Designing a minibinder for a LytTR family DNA-binding domain-containing protein

Target sequence: METAEIYYLESHGHKVLIHCKCQDITLRMTIPEALEQLPKRCFASPHKSYLVNMEHIVYATGTTVVLSSGNQLPISRRKRQEFNQSFNAYLGR

Starting binder sequence: MSEKEKKIKFIKSLADFISELISDIYEIIVESGGNLSEEEIEEIEFKIRQLIRASRILVREIEEQ

In silico complex, binder last:
Amino acid sequence: METAEIYYLESHGHKVLIHCKCQDITLRMTIPEALEQLPKRCFASPHKSYLVNMEHIVYATGTTVVLSSGNQLPISRRKRQEFNQSFNAYLGR
Amino acid sequence: MSEKEKKIKFIKSLADFISELISDIYEIIVESGGNLSEEEIEEIEFKIRQLIRASRILVREIEEQ
Repeated sequence: METAEIYYLESHGHKVLIHCKCQDITLRMTIPEALEQLPKRCFASPHKSYLVNMEHIVYATGTTVVLSSGNQLPISRRKRQEFNQSFNAYLGR
Repeated sequence: MSEKEKKIKFIKSLADFISELISDIYEIIVESGGNLSEEEIEEIEFKIRQLIRASRILVREIEEQ
């Protein structure tokens, strides 16, 4: 599966829902485990329950990530500094 | 809502974000009195990088009409 097909990942209990362009895929894993299998320079976590493909971010406010899929995801206060640093580094490449 | 209406709404939201981003940058500069801290410089750089990306996306959306 190409990383460009993935919009974001969402934690649901003991599973991760992978939101893709064509279809959603559910796997039994955690967000940290998923991040180990993905290019770390392309994905960042704005919230403990989400992992976002930065290629598909349209823009990010202080509290919300807006994706090209149309989805809007929260940025938690705890994750804000690290997420902003990751996204800023992505934009600077 | 029709696909055309969704696209117009998206274009408007993107333009609103760009406008707020420019206002934020201006206020940081004015309130610093021209003496920007390293944190303020990094914040402005992040906002400028987002401005560039958001502007490119906006142009692409307009051209697809």

The site on this LytTR family protein has two parts. Target Val58, Tyr59, Ala60, Val66 and Leu67 lie in strands, with Ile57, Thr61 and Ser68 in adjoining loops, while target Asn84, Phe87, Asn88, Leu91 and Gly92 form a helical patch. The 65-residue binder faces them with Phe10, Leu14 and Phe17 on its first helix, and Phe46, Arg49, Gln50, Arg53 and Ile57 on its second.

Every structure and change in binding here is computed, not measured. Each mutant is made from the current lead, the best design so far, and residues are the binder's unless assigned to the target.

Mutant 1. Q: With Phe10 to Ile and Phe17 to Leu, does the binder retain less affinity than the starting design? A: Yes, it is predicted to retain far less. Phe10 rests on target Val58, and Phe17 spans target Tyr59, Ala60 and Thr61. With both rings gone, no reliable binding position emerges. The smaller side chains may cover the strand too poorly, though neither edit can be blamed alone.

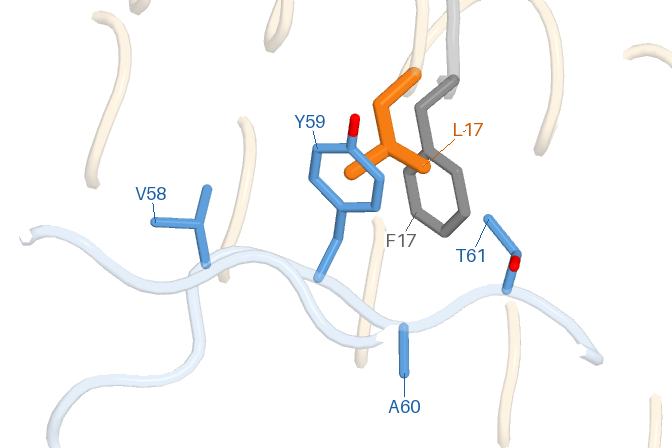
Phe17 to Leu is shown with the old side chain gray, the new one orange, and target Val58, Tyr59, Ala60 and Thr61 blue. Each close-up shows one of several predicted models, with close polar atoms joined by dashes; the discussion ignores those that don't recur across predictions.

Mutant 2. Q: Do Phe46 to Pro and Ile57 to Leu make a weaker or stronger partner? A: Much weaker, the prediction suggests. In the current lead, Phe46 lies against target Asn84, Phe87, Asn88 and Leu91, and Ile57 meets target Val58. The mutant cannot be placed with confidence. Proline removes the ring and tends to disrupt helices, making it the likelier culprit.

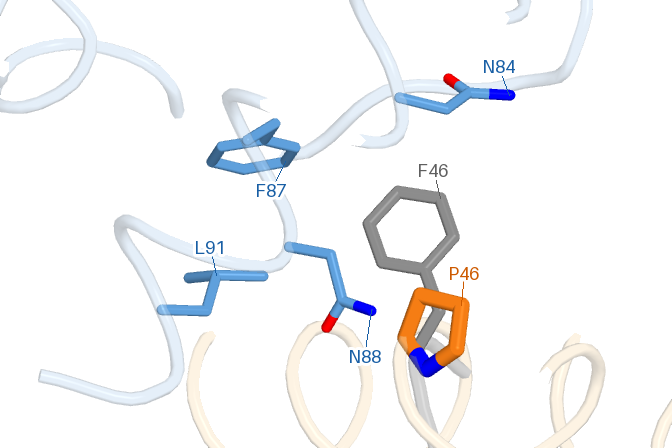
Phe46 to Pro is laid onto the earlier pose, beside target Asn84, Phe87, Asn88 and Leu91.

Mutant 3. Q: What is your verdict on Phe17 to Tyr, Phe46 to Asn and Ile57 to Phe: tighter, looser or the same? A: Far looser, as modelled. The edits add a hydroxyl by target Tyr59, put a small polar group by target Phe87 and add bulk by target Val58. Any could be costly, and there is no dependable structure to tell us which.

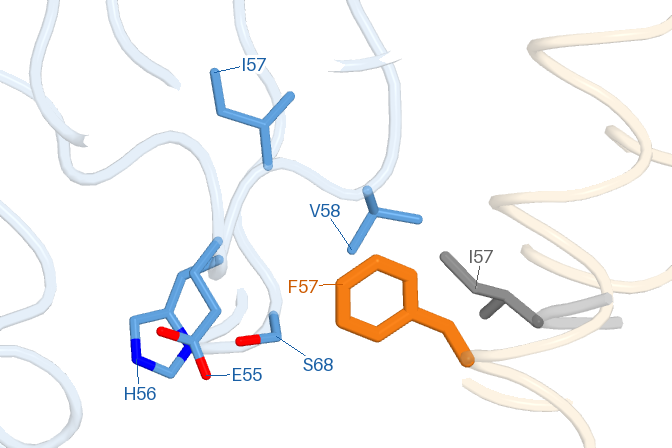
Ile57 to Phe appears with target Glu55, His56, Ile57, Val58 and Ser68.

Mutant 4. Q: What is the net effect of Arg49 to Thr? A: A large loss in predicted binding. Arg49 hydrogen-bonds to both the backbone and side chain of target Asn88 and lies along target Leu91 and Gly92. Threonine is probably too short to do the same, and this edit alone leaves the binder's placement uncertain.

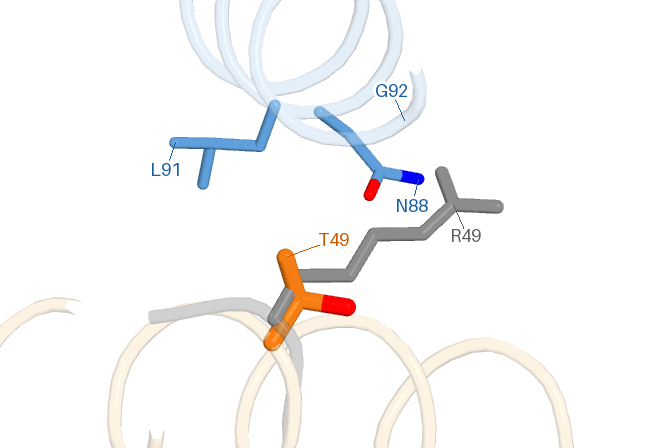
Arg49 to Thr is shown beside target Asn88, Leu91 and Gly92.

Mutant 5. Q: After Gln50 to Asn and Glu64 to Ala, would you expect a stronger or weaker binder? A: Much weaker, by prediction. Gln50 links both parts of the site, hydrogen-bonding to the backbone of target Ala60 while touching target Phe87 and Leu91. Glu64 has no lasting contact. No convincing complex forms, plausibly because the shorter amide cannot span the gap, although the other edit may contribute.

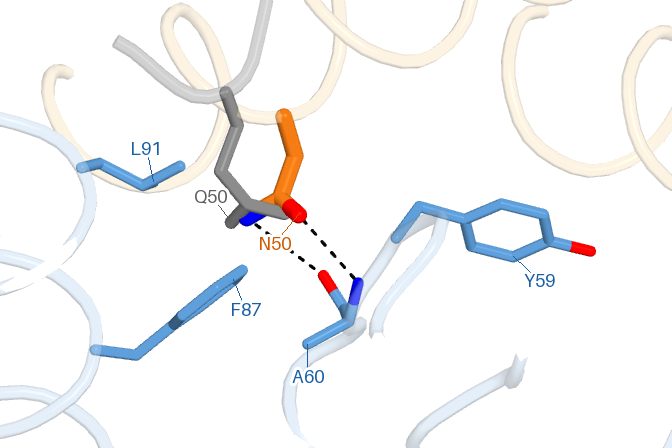
Gln50 to Asn appears with target Tyr59, Ala60, Phe87 and Leu91.

Mutant 6. Q: With Ser23 to Lys and Arg53 to Asn, does the binder retain less affinity than the current lead? A: No, it is predicted to hold more, and both edits carry forward. Position 23, on the first helix, has no steady target contact either way. Asn53 stays against target Leu91 but lacks arginine's hydrogen bonds to the backbone of target Glu55 and Ile57. Phe46 also loses touch with target Leu91. These contacts do not explain the gain.

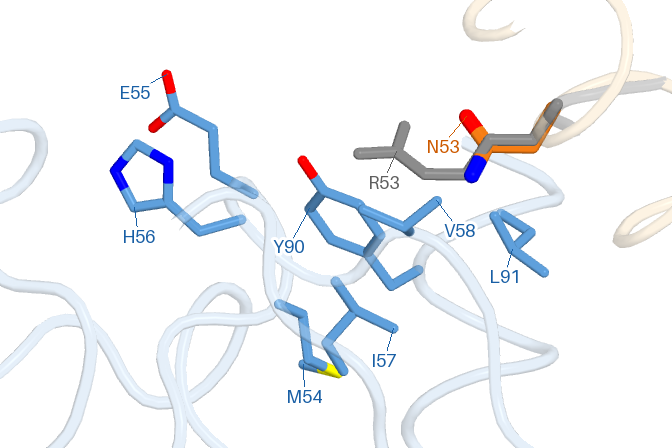
Arg53 to Asn is shown among target residues including Glu55, Ile57, Val58 and Leu91.

Mutant 7. Q: Is the Leu14 to Ile mutant a weaker or stronger partner? A: Stronger, it appears from the model, and it becomes the current lead. Leu14 touches target Val58 and Tyr59, whereas Ile14 keeps only the valine contact. Phe10 eases off that valine, and Asn53 gains a hydrogen bond to the backbone of target Ile57. The different branching may let the helices settle more favorably against the strand.

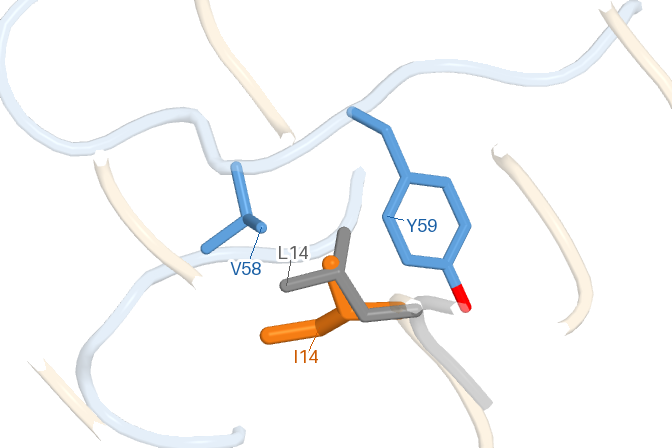
Leu14 to Ile appears beside target Val58 and Tyr59.

Mutant 8. Q: What is your verdict on Phe10 to Leu, Glu45 to Gln and Ile57 to Val: tighter, looser or the same? A: Tighter, as computed, so all three are kept. Phe10 only grazes target Val58, Val66, Leu67 and Ser68, while Leu10 settles on that serine. Gln45 brushes target Asn88, where glutamate has no steady contact, and Val57 preserves the contact with target Val58. Meanwhile, Phe17 loses target Ala60 and Gln50 loses target Leu91. Smaller hydrophobic groups may fit better, or removing a charge may help, but the effects cannot be separated.

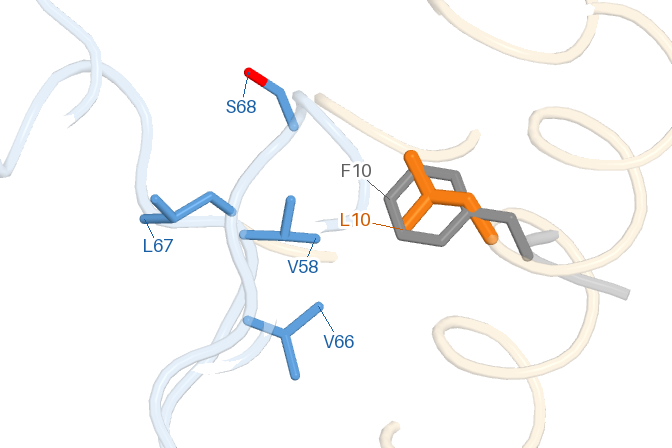
Phe10 to Leu is shown with target Val58, Val66, Leu67 and Ser68.

Mutant 9. Q: What is the net effect of Ser19 to Gly and Gln65 to Leu? A: A predicted loss, so the current lead stands. Neither position engages the target before or after, and Ile14 and Gln50 actually regain target Tyr59 and Leu91, respectively. Contacts offer no explanation, but glycine's flexibility could destabilize the first helix.

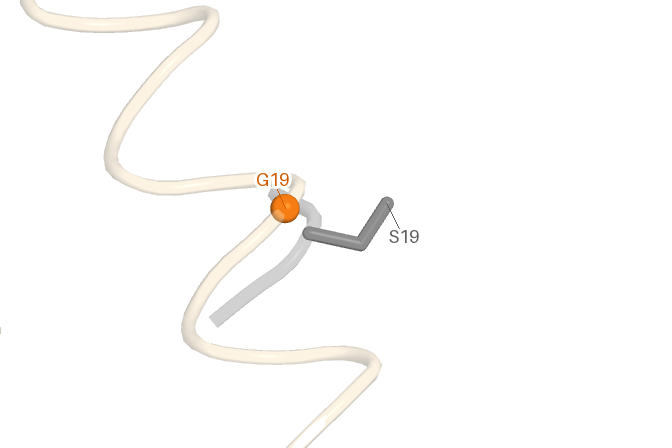
Ser19 to Gly is shown with no target residue close enough to draw.

Mutant 10. Q: After Ile44 to Val, would you expect a stronger or weaker binder? A: Neither; predicted binding is comparable, and the edit is not kept. Neither side chain makes steady target contact from this second-helix position, so trimming one carbon seems to matter little.

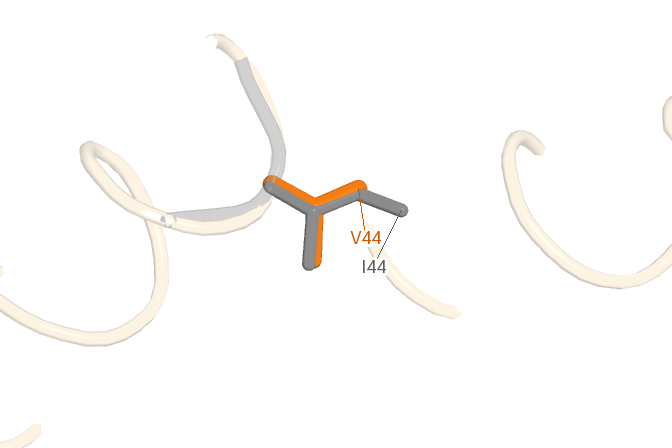
Ile44 to Val appears without any nearby target residue.

Mutant 11. Q: Does the Leu51 to Ile mutant retain less affinity than the current lead? A: Yes, it is predicted to retain less, and Leu51 stays. Neither residue holds onto the target, yet Leu10 loses target Ser68, while Ile14 gains target Tyr59 and Phe17 gains target Ala60. Branching nearer the backbone may alter the binder's own packing and thereby shift its binding face.

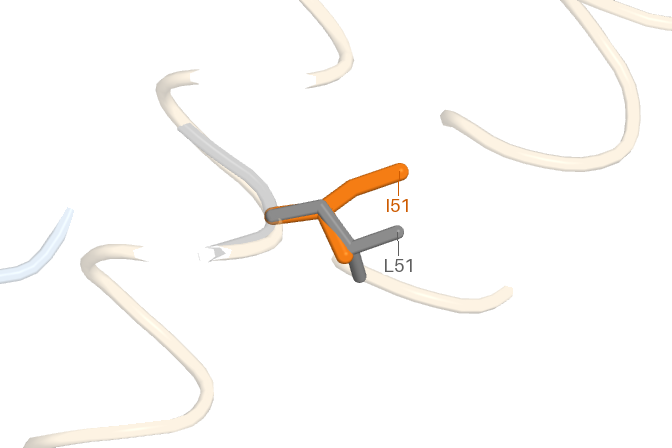
Leu51 to Ile is shown with the target out of drawing range.

Mutant 12. Q: Do Leu10 to Asn and Phe46 to Tyr make a weaker or stronger partner? A: Far weaker in the prediction, so both are dropped. Asn10 replaces packing on target Ser68 with hydrogen bonds to the backbone of target Ser68 and Ser69. Tyr46 meets target Leu91 instead of target Asn84, Phe87 and Asn88. The binder shifts, giving Arg60 a backbone hydrogen bond and salt bridge with target Glu55, and Glu64 a salt bridge with target Lys21. However, Phe17 leaves target Thr61, and Arg49 loses its hydrogen bonds to target Asn88. The new polar contacts apparently cannot repay these losses.

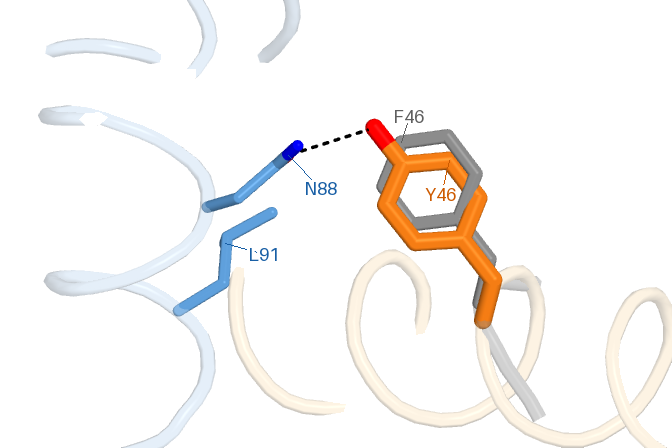
Phe46 to Tyr appears by target Asn88 and Leu91, with the old binder laid onto the new pose.

Mutant 13. Q: What is your verdict on Arg56 to Lys: tighter, looser or the same? A: About the same, as modelled, and the current lead remains. The edit preserves a positive charge at a second-helix position with no steady target partner. Leu10 slips off target Ser68, seemingly at little cost.

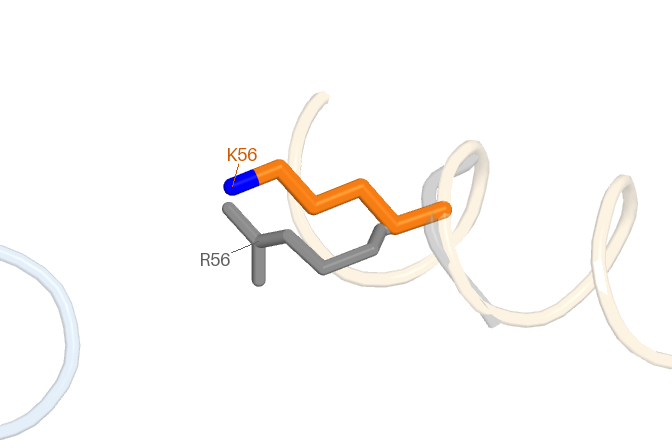
Arg56 to Lys is shown with no target residue nearby.

Mutant 14. Q: What is the net effect of Arg60 to Gln? A: Essentially none is predicted, and Arg60 stays. Neither residue keeps contact with the target in this binding position, which suggests the charge is dispensable.

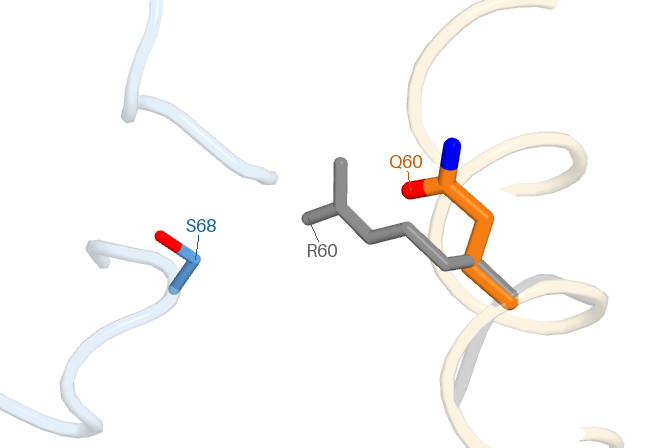
Arg60 to Gln appears with target Ser68.

Mutant 15. Q: After Glu63 to Leu and Gln65 to Leu, would you expect a stronger or weaker binder? A: Neither; computed binding is much as before, so the edits are not adopted. Both C-terminal positions stay free of lasting target contact, although Gln50 regains target Leu91. Since Leu65 is tolerated here, Gly19 looks the likelier cause of mutant 9's loss.

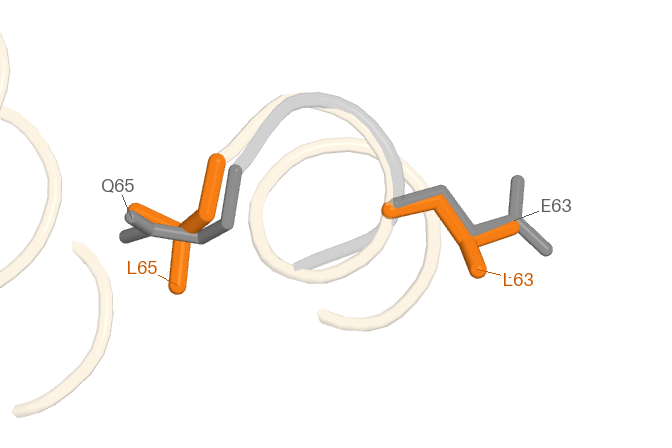
Glu63 to Leu and Gln65 to Leu are shown with no target residue in range.

Mutant 16. Q: With Phe17 to Leu and Phe46 to Trp, does the binder retain less affinity than the current lead? A: Yes, far less by prediction, and neither edit is kept. Leu17 keeps target Tyr59 but trades target Thr61 for Val58. Trp46 keeps target Phe87 and Asn88 but trades target Asn84 for Leu91. Arg49 loses its hydrogen bond to the backbone of target Asn88 and its contact with target Gly92. The larger ring may displace Arg49, though losing Phe17 could matter as much.

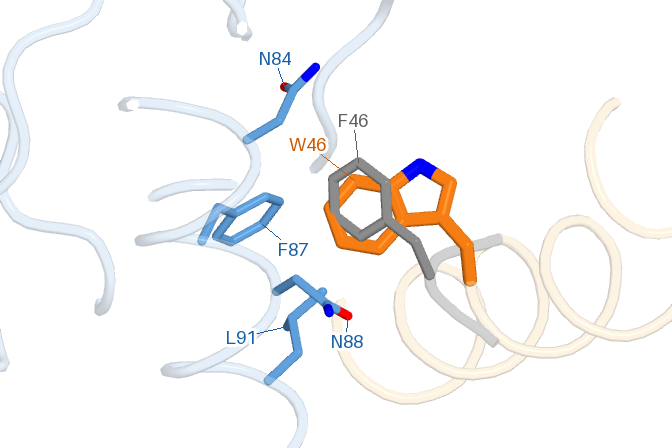
Phe46 to Trp appears beside target Asn84, Phe87, Asn88 and Leu91.

The best design overall is mutant 8, predicted to bind far better than the start. It carries Phe10 to Leu, Leu14 to Ile, Ser23 to Lys, Glu45 to Gln, Arg53 to Asn and Ile57 to Val.

Final sequence: MSEKEKKIKLIKSIADFISELIKDIYEIIVESGGNLSEEEIEEIQFKIRQLINASRVLVREIEEQ

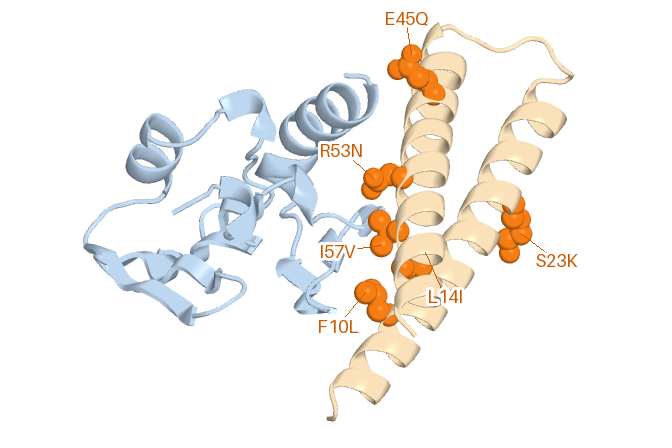
The final complex shows the target in pale blue and the binder in pale orange, with side chains that differ from the start as orange spheres.

So what does this target want? Along its strands and loops, the predictions favor modest aliphatic side chains, with Ile14 and Val57 on target Val58 and Leu10 on target Ser68, plus the Phe17 ring across target Tyr59 and Thr61. At the helical patch, they favor Phe46 against target Asn84, Phe87 and Asn88, and the long Arg49 hydrogen-bonding to that last residue. Amides suit the target's exposed backbone, with Gln50 reaching target Ala60, and Asn53 reaching target Ile57 and Val58 in the final model. Of these choices, only Ile14 and Arg49 are backed by single edits.

The predictions disfavor threonine at 49, isoleucine at 51, and probably a shorter amide at 50 or glycine at 19. Every mutant replacing Phe17 or Phe46 fares far worse, though always with other edits present. Positions 44, 56, 60, 63 and 65 appear to tolerate the edits tried, while new polar contacts seem a poor trade if they pull Phe17, Phe46 and Arg49 from their partners.